# An antibody Fv against a bacterial Na/Pi-cotransporter II-like protein

The target, a bacterial Na/Pi-cotransporter II-like protein or one domain of it: MVKKVLMCMIKMIDILESRQNLPAAGEVLYSSIKEAIQKNDKLSIDMEGVTSLPSILLNVSIGRIIDEDGVNTLKQYVSFVNITQQQAMRLRDYLNRYEQA

The starting Fv, numbered sequentially along each chain: VH: EVQLVQSGAEVKKPGASVKVSCKASGYTFTDVSMHWVRQAPGQGLEWIGYIYPYDGETTYARKFQGRVTMTADTSTSTVYMELSSLRSEDTAVYYCARTSDNSFARLAYWGQGTLVTVSS VL: DVQVTQSPSSLSASVGDRVTITCRSSQSLSGGSFLSYLSWYLHKPGKAPQLLIYETNKRASGVPDRFSGSGSGTDFTLTISSLQPEDFATYYCQQSTIDYTTFGQGTKVEIK

Predicted structure:
Amino acid sequence: MVKKVLMCMIKMIDILESRQNLPAAGEVLYSSIKEAIQKNDKLSIDMEGVTSLPSILLNVSIGRIIDEDGVNTLKQYVSFVNITQQQAMRLRDYLNRYEQA
Amino acid sequence: EVQLVQSGAEVKKPGASVKVSCKASGYTFTDVSMHWVRQAPGQGLEWIGYIYPYDGETTYARKFQGRVTMTADTSTSTVYMELSSLRSEDTAVYYCARTSDNSFARLAYWGQGTLVTVSS
Amino acid sequence: DVQVTQSPSSLSASVGDRVTITCRSSQSLSGGSFLSYLSWYLHKPGKAPQLLIYETNKRASGVPDRFSGSGSGTDFTLTISSLQPEDFATYYCQQSTIDYTTFGQGTKVEIK
């Protein structure tokens, strides 16, 4: 019997608009990813409407997940939808710099 | 309406180069990448690479490294693909294709194709 | 680089048949395929390829609901529930990341 992985979806723009600052938005994203990992659920992140991905947001969220759980775990549990070329290049570049450090 | 219009068919000799153009209209040219895909007679689709017109970043398939150059002219909304040191096996229909909005991966819009024939 | 291979290379079928085509990737795409996507295309001679399915199971605009995609990990499937005369074509899976794209070798669906 193949165990079903439950899929969850969050909208990045809702997180960014609902918080007063980028570190707080990063904390929400971090907690969402951490919960997905703990529950063995896949998290889908909707990038529609997002104009930028500043380093402070990524450091508080994606960077912490990598530090704590590793890049392979991040890739296993997180997917992106509605991601543009520019957003995808930004994330690739972020991950490349992180892996070099 | 998104339209991709490619330059006409080319006949080349081995060792020459070919430059195929793809003129885009109906969208903001710099927002999405433009890919090149070819199909040789009797063969499947083969990805060549892409260019992101916003900053000119290119990515080429390993097989074509060193022989392909892609450029973009934002003033005319045109992408060029130049393939050098042509061989008979480079005979193919060459397509430009752009991604859909909100994607870097799925090729939703395609040009009509350009036949490049390489023969002695 | 990720390679994708299709099975079968060709098949013969009749109108109304259920057709299943598989695509296997050399590396896992499932479980949060971070910036790695699987799509399906239809290609007829003399015409440009047409996007059918993206992100494993989503139908592109205007694609009939007889086309469906599924899969995870290394194994992906395109299904045509009831083959129509216009569906005789070659089908390609495509794996993409921001750094590279790979097409499968194609599956030719022919009239029996």

All structures and binding effects here are computed predictions, and experiments might show something different.

## The helix around target Arg92 and the neighboring hydrophobic patch

The first mutant changes light glycine 32 to asparagine and light isoleucine 98 to tryptophan. The glycine grazes target Ser79, while the isoleucine rests against target Ala88, Met89 and Arg92. This binder is predicted to fall far short of the starting design. It has no reliable placement on the target, so we can only guess that tryptophan is too bulky for the helix face or that the loop needs glycine's flexibility.

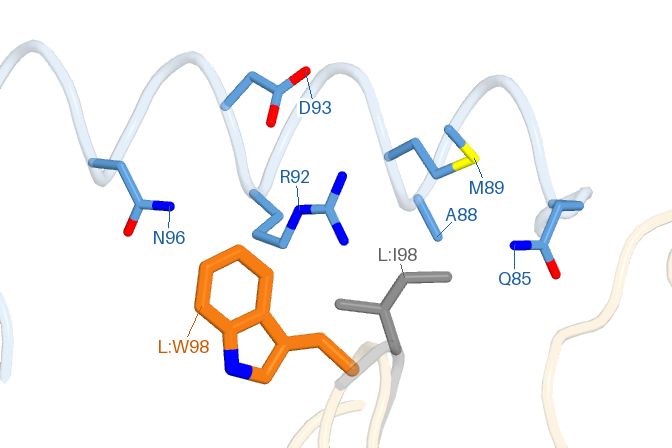
Light isoleucine 98 (gray) to tryptophan (orange), overlaid on the earlier pose, with target residues including Ala88, Met89 and Arg92 in blue. The close-ups each come from a single predicted structure, whose polar contacts are dashed; the text counts only contacts that most of the models share.

Next come heavy tyrosine 50 to histidine and heavy glutamate 57 to aspartate. The tyrosine hydrogen-bonds to target Gln85; the glutamate lies against target Met89 and forms a salt bridge with Arg92. In the model, these edits seem to diminish affinity. Both replacements make only glancing contact, and the hydrogen bond and salt bridge vanish, probably because the shorter side chains cannot reach.

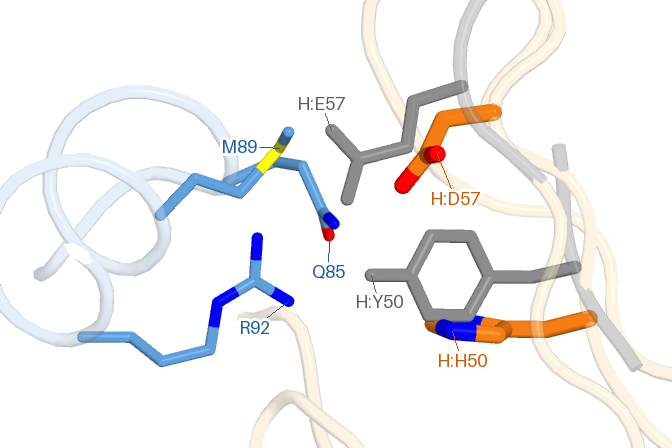
Heavy glutamate 57 to aspartate and tyrosine 50 to histidine, with target Gln85, Met89 and Arg92.

Another mutant combines heavy asparagine 102 to glutamate, heavy serine 103 to leucine and light phenylalanine 34 to glutamine. The asparagine meets target Asn82, the serine skims target Ile83 through Gln85, and the phenylalanine sits among target Leu74, Lys75, Val78, Phe80 and Leu95. This variant is expected to bind far less avidly than the current lead, still the starting design. No convincing complex emerges. A polar amide would suit that greasy patch poorly, though the heavy edits may contribute.

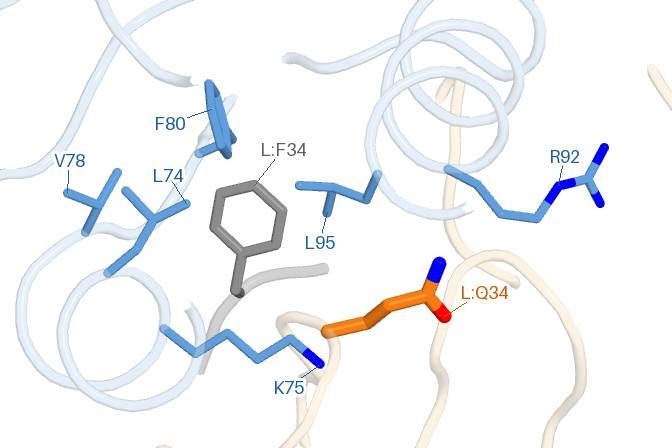
Light phenylalanine 34 to glutamine, overlaid on the earlier pose beside target Leu74, Phe80 and Leu95.

Now take heavy glutamate 57 to tyrosine with heavy serine 103 to asparagine, replacing the salt-bridge partner of target Arg92 and a faint contact near target Thr84. The calculation suggests better binding, and this mutant becomes the current lead. Heavy Tyr57 leans on target Met89 without the salt bridge, heavy Asn103 brushes target Asn82 and Ile83, and heavy Tyr52 gains a hydrogen bond to target Gln86. An aromatic ring plausibly suits methionine better than a carboxylate does, but the edits are not separated.

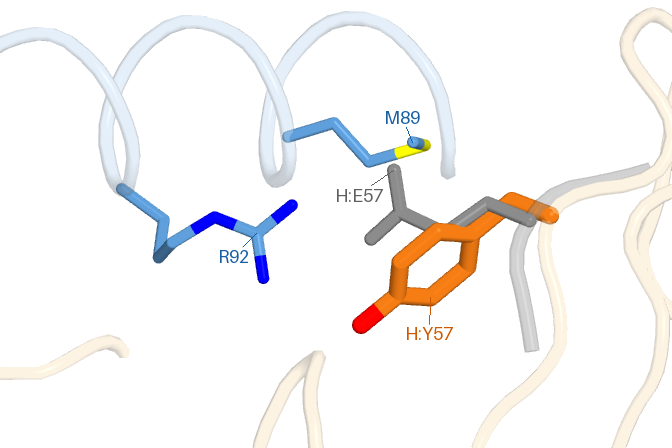
Heavy glutamate 57 to tyrosine, with target Met89 and Arg92.

## Heavy CDR3 and the target loop from Asn82 to Thr84

Heavy aspartate 101 to leucine comes with light leucine 35 to isoleucine. The aspartate just reaches target Thr84, and the light leucine contacts target Phe80 and Leu91. The predicted change in binding is a decrease. Light Ile35 keeps those partners, and heavy Leu101 stays peripheral. Heavy Asn102 gains contact with target Asn82, but heavy Phe104 loses its backbone hydrogen bond to target Ile83, which suggests an unfavorable shift of the loop.

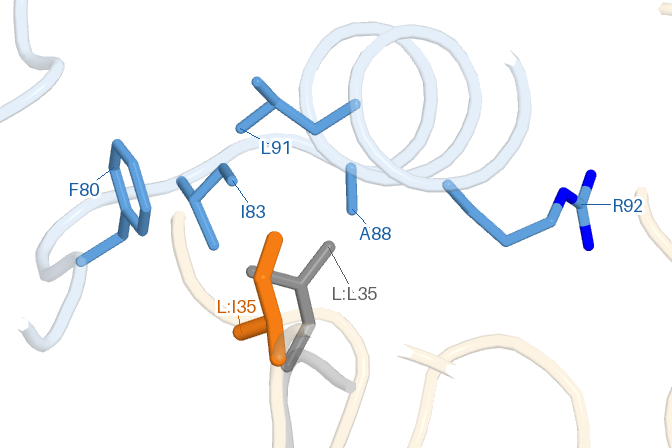
Light leucine 35 to isoleucine, with target Phe80, Ile83 and Leu91.

The next edits are heavy glycine 56 to aspartate, heavy asparagine 102 to arginine and light isoleucine 98 to leucine. The glycine has no stable target contact, the asparagine pairs backbone to backbone with target Ile83, and the isoleucine covers target Ala88, Met89 and Arg92. This binder is predicted to underperform the current lead. Yet heavy Arg102 keeps the pairing and adds contacts with target Asn82 and Thr84, light Leu98 holds the helix, and heavy Tyr54 reaches target Gln86. The contacts do not explain the loss.

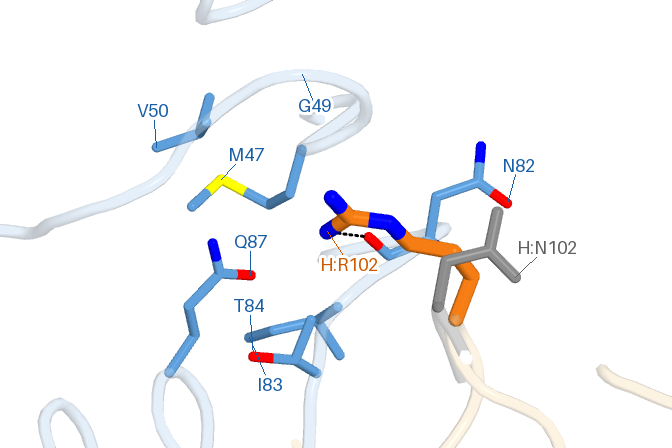
Heavy asparagine 102 to arginine, with target Asn82, Ile83 and Thr84.

Heavy asparagine 102 to arginine, at that same pairing with target Ile83, is then combined with heavy methionine 34 to isoleucine, which lies off the interface. Modelled affinity seems intact, and the current lead stays. The arginine hydrogen-bonds to the backbone of target Met47, Val50 and Asn82. However, heavy Tyr50 and Phe104 lose packing against target Gln85, and the latter loses its bond to target Ile83, so gains and losses may cancel.

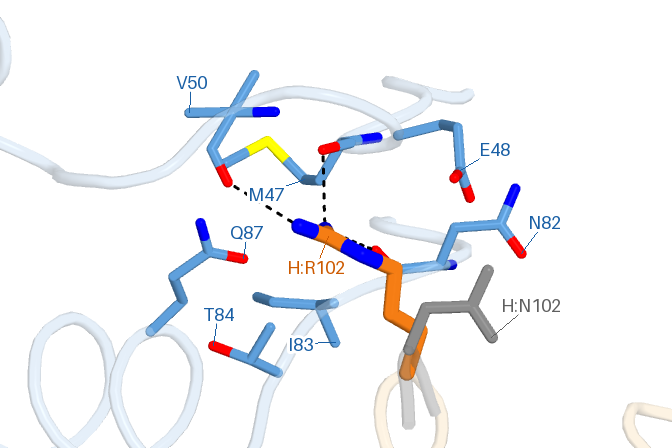
Heavy asparagine 102 to arginine, with target Met47, Glu48, Val50 and Asn82.

Heavy aspartate 101 to proline, at the edge of target Thr84, is paired with light isoleucine 98 to leucine on the helix face. This mutant is expected to bind about as well as the current lead and is not kept. Both new residues touch what their predecessors did. Contacts gained elsewhere, including a hydrogen bond from heavy Tyr57 to target Arg92, bring no evident benefit. With light Leu98 and heavy Arg102 each tolerated, heavy Asp56 becomes a suspect for the earlier loss.

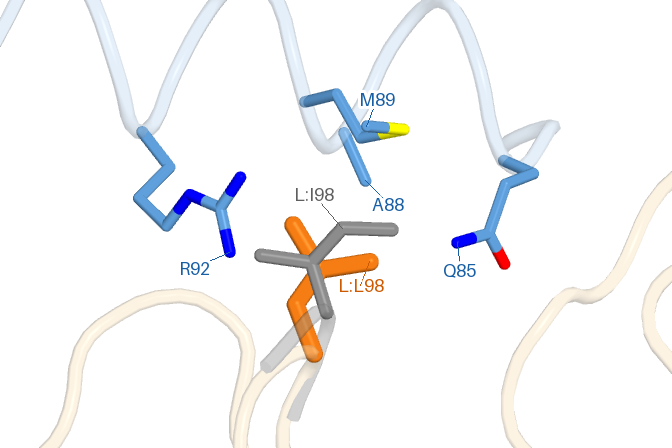
Light isoleucine 98 to leucine, with target Ala88, Met89 and Arg92.

The following mutant carries heavy aspartate 101 to proline, asparagine 102 to arginine and alanine 108 to aspartate. The old aspartate skims target Thr84, the asparagine pairs with target Ile83, and the alanine has no lasting contact. The prediction points to better binding, and all three edits are carried forward. Heavy Arg102 now trades the backbone pairing for a salt bridge with target Glu48, while heavy Pro101 stays marginal and heavy Asp108 off the target. Since arginine brought no gain in its earlier combinations, its companions may help by shaping the loop.

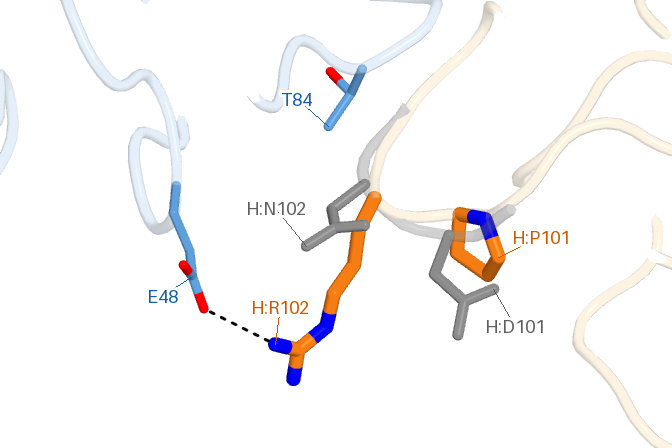
Heavy asparagine 102 to arginine and aspartate 101 to proline, with target Glu48 and Thr84.

## The strand around target Phe80 and its flanks

Heavy proline 101 to tyrosine and heavy asparagine 103 to isoleucine accompany light tyrosine 37 to phenylalanine. The heavy residues only brush the target loop, whereas the light tyrosine hydrogen-bonds to the backbone of target Phe80 and leans on Ile83. The computed change in binding is a large decrease, with no trustworthy pose to inspect. Phenylalanine lacks the hydroxyl for that bond, a plausible cost, although the heavy edits could also distort their loop.

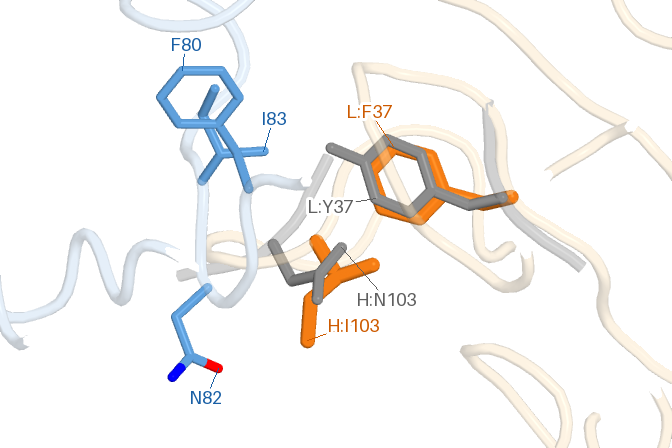
Heavy asparagine 103 to isoleucine and light tyrosine 37 to phenylalanine, with target Phe80, Asn82 and Ile83.

Next are light leucine 35 to phenylalanine and light glutamate 55 to tryptophan. Here the leucine contacts target Leu91, and the glutamate lies along target Val81 and hydrogen-bonds to the backbone of Asn82. This binder is predicted to trail the current lead by a wide margin. Light Phe35 meets target Lys75 instead, and light Trp55 loses the hydrogen bond. The salt bridge to target Glu48 and light Tyr37's packing against target Ile83 also go, as though the larger rings unseat the Fv.

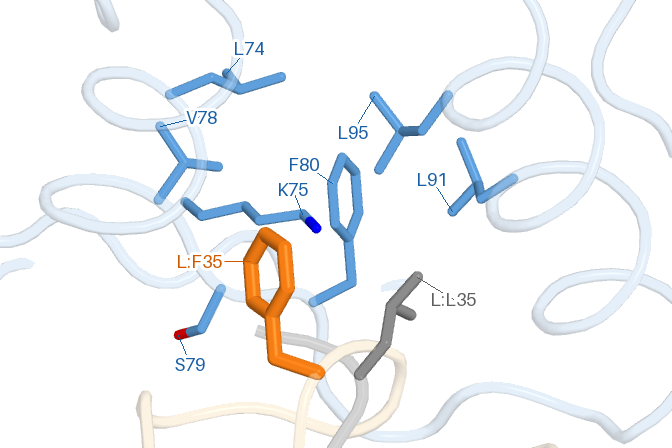
Light leucine 35 to phenylalanine, with target Lys75, Phe80 and Leu91.

Also in the light chain, a mutant changes glycine 31 to alanine, serine 96 to leucine and isoleucine 98 to leucine. The glycine grazes target Lys42, Lys75 and Gln76, the serine has no regular target partner, and the isoleucine spans target Gln85, Ala88, Met89 and Arg92. These edits seem to enhance predicted affinity, and all enter the current lead. Light Leu98 keeps the helix contacts except target Gln85, and neither light Ala31 nor Leu96 engages the target. Contacts leave the gain unexplained; better internal support for the loops is one possibility.

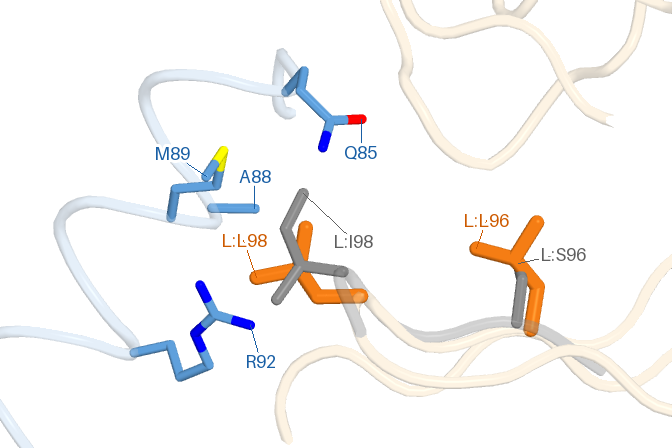
Light isoleucine 98 to leucine and serine 96 to leucine, with target Ala88, Met89 and Arg92.

Heavy proline 101 to alanine and heavy asparagine 103 to arginine come with light alanine 31 to methionine. The heavy pair lightly touches target Asn82 through Thr84, and the light alanine has no steady partner. This mutant is expected to bind much less avidly than the current lead. Heavy Arg103 forms a salt bridge with target Glu48 and a hydrogen bond with Asn82, the other new residues make slight contact, and heavy Tyr57 leaves target Met89. That loss or a looser loop may matter, but the contacts hardly account for so large a drop.

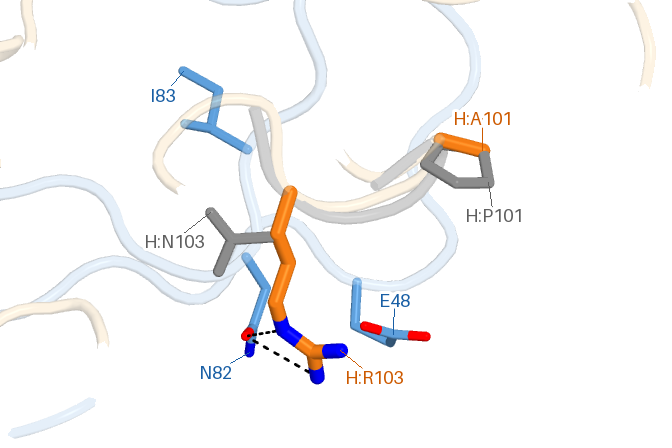
Heavy asparagine 103 to arginine and proline 101 to alanine, with target Glu48, Asn82 and Ile83.

Light phenylalanine 34 to glutamate is paired with light glutamate 55 to asparagine. The ring sits among target Leu74, Lys75, Phe80 and Leu95, and the original glutamate holds target Val81 and Asn82. The calculation suggests far poorer binding. Light Glu34 retains only target Lys75, which light Ser33 now also meets, and light Asn55 scarcely reaches target Val81. A charge probably cannot settle into the hydrophobic patch, and the lost backbone bond may add to the cost.

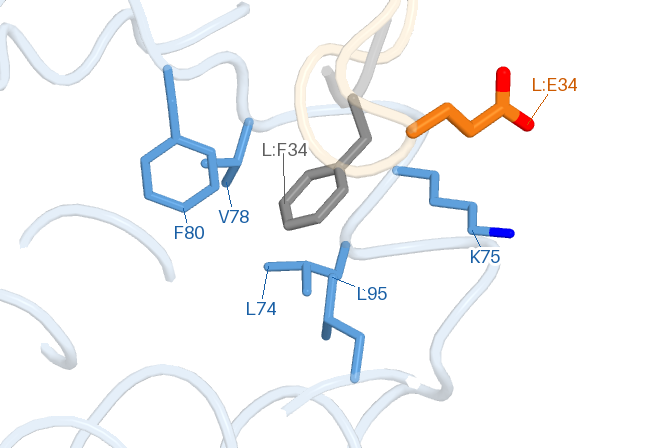
Light phenylalanine 34 to glutamate, with target Leu74, Lys75, Phe80 and Leu95.

## Heavy CDR2 and the light-chain rim near target Lys42

Another mutant changes heavy tyrosine 52 to threonine, light alanine 31 to histidine and light glutamate 55 to tyrosine. The heavy tyrosine covers target Gln85, Gln86 and Met89, hydrogen-bonding to Gln86; the alanine is free of the target, and the glutamate bonds to target Asn82. Predicted binding decreases sharply. The model settles on no dependable complex, so the cause is uncertain, but two well-engaged side chains have gone at once.

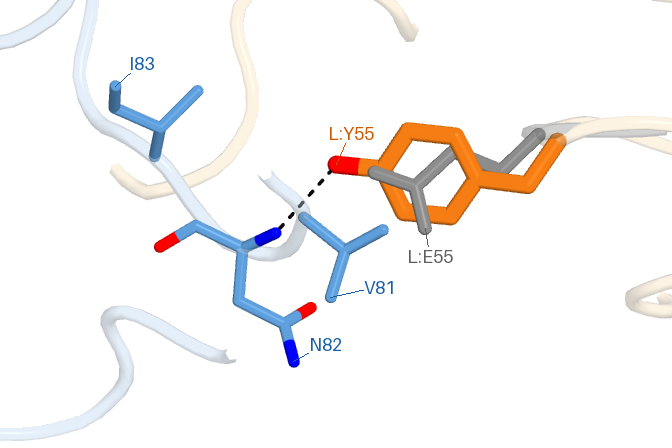
Light glutamate 55 to tyrosine, with target Val81, Asn82 and Ile83.

Next come heavy asparagine 103 to serine, light serine 30 to threonine and light alanine 31 back to glycine. The asparagine brushes target Asn82 and Ile83, the light serine grazes target Lys42, and the alanine has no stable contact. This binder is predicted to underperform the current lead. Heavy Ser103 now rests against target Asn82, and the light contacts are unchanged, so the interface offers no clear reason. Restoring glycine may make the light loop more mobile.

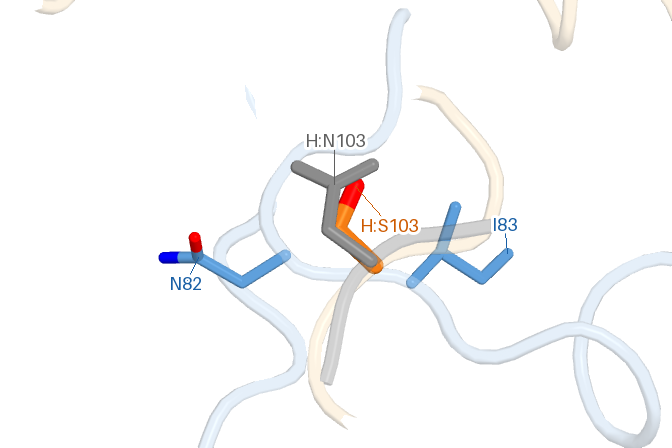
Heavy asparagine 103 to serine, with target Asn82 and Ile83.

Light serine 30 to lysine and light glutamate 55 to glutamine replace, respectively, the neighbor of target Lys42 and the partner of target Val81 and Asn82. Together they seem to diminish modelled affinity greatly. Light Gln55 preserves both the packing and the backbone hydrogen bond, while light Lys30 puts a positive charge near target Lys42. Repulsion is the likelier explanation, though losing the glutamate's charge could also count.

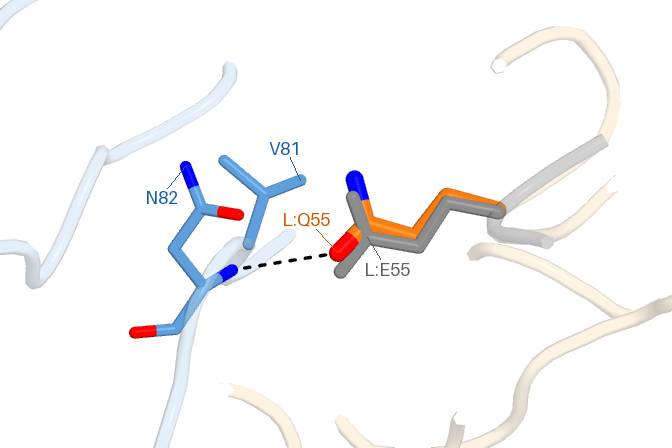
Light glutamate 55 to glutamine, with target Val81 and Asn82.

Heavy aspartate 55 to glutamate is combined with light phenylalanine 34 to glutamine. The aspartate skims target Met89, and the phenylalanine fills the patch around target Leu74, Phe80 and Leu95. This mutant is expected to bind far less avidly than the current lead. It cannot be placed with confidence, but the heavy edit is conservative and peripheral, so suspicion again falls on removing the ring.

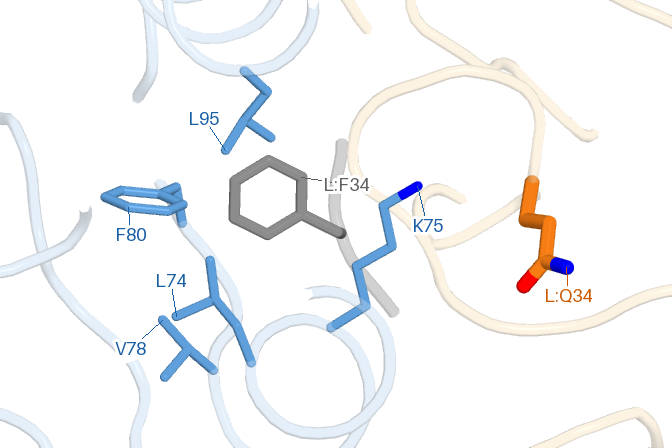
Light phenylalanine 34 to glutamine, overlaid on the earlier pose with target Leu74, Val78, Phe80 and Leu95.

## The whole interface

The best design overall carries heavy Tyr57, Pro101, Arg102, Asn103 and Asp108 with light Ala31, Leu96 and Leu98. It is predicted to bind far better than the start, with moderate confidence in its interface.

Its sequence: VH: EVQLVQSGAEVKKPGASVKVSCKASGYTFTDVSMHWVRQAPGQGLEWIGYIYPYDGYTTYARKFQGRVTMTADTSTSTVYMELSSLRSEDTAVYYCARTSPRNFARLDYWGQGTLVTVSS VL: DVQVTQSPSSLSASVGDRVTITCRSSQSLSAGSFLSYLSWYLHKPGKAPQLLIYETNKRASGVPDRFSGSGSGTDFTLTISSLQPEDFATYYCQQLTLDYTTFGQGTKVEIK

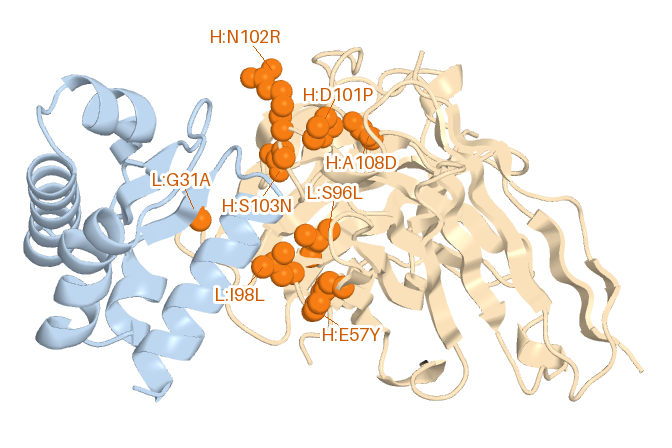
The final complex, with the target pale blue, the binder pale orange and side chains that differ from the start as orange spheres.

The predictions favor hydrophobic side chains of fitting size on the light chain: Phe34 against target Leu74, Phe80 and Leu95; Leu35 against target Phe80 and Leu91; and leucine or isoleucine at 98 against target Ala88, Met89 and Arg92. Beside them, light Tyr37 and Glu55 hydrogen-bond to the target backbone at Phe80 and Asn82, and light Asp99 pairs with target Arg92.

On the heavy chain, they favor hydroxyls at Ser33 and Tyr50 for target Gln85, and tyrosines at 52 and 57 that cover target Met89 while bonding to Gln86 and Arg92. Heavy Phe104 supplies packing and a backbone bond at target Ile83, and heavy Arg102 forms its salt bridge with target Glu48 when accompanied by heavy Pro101 and Asp108.

They disfavor polar residues at light 34, large rings at light 35 or 98, replacing light Tyr37 or Glu55, shortening heavy 50, 52 or 57, and a positive charge beside target Lys42. Every mutant carries several edits, so these preferences are inferences, best supported where they recur, as at light 34.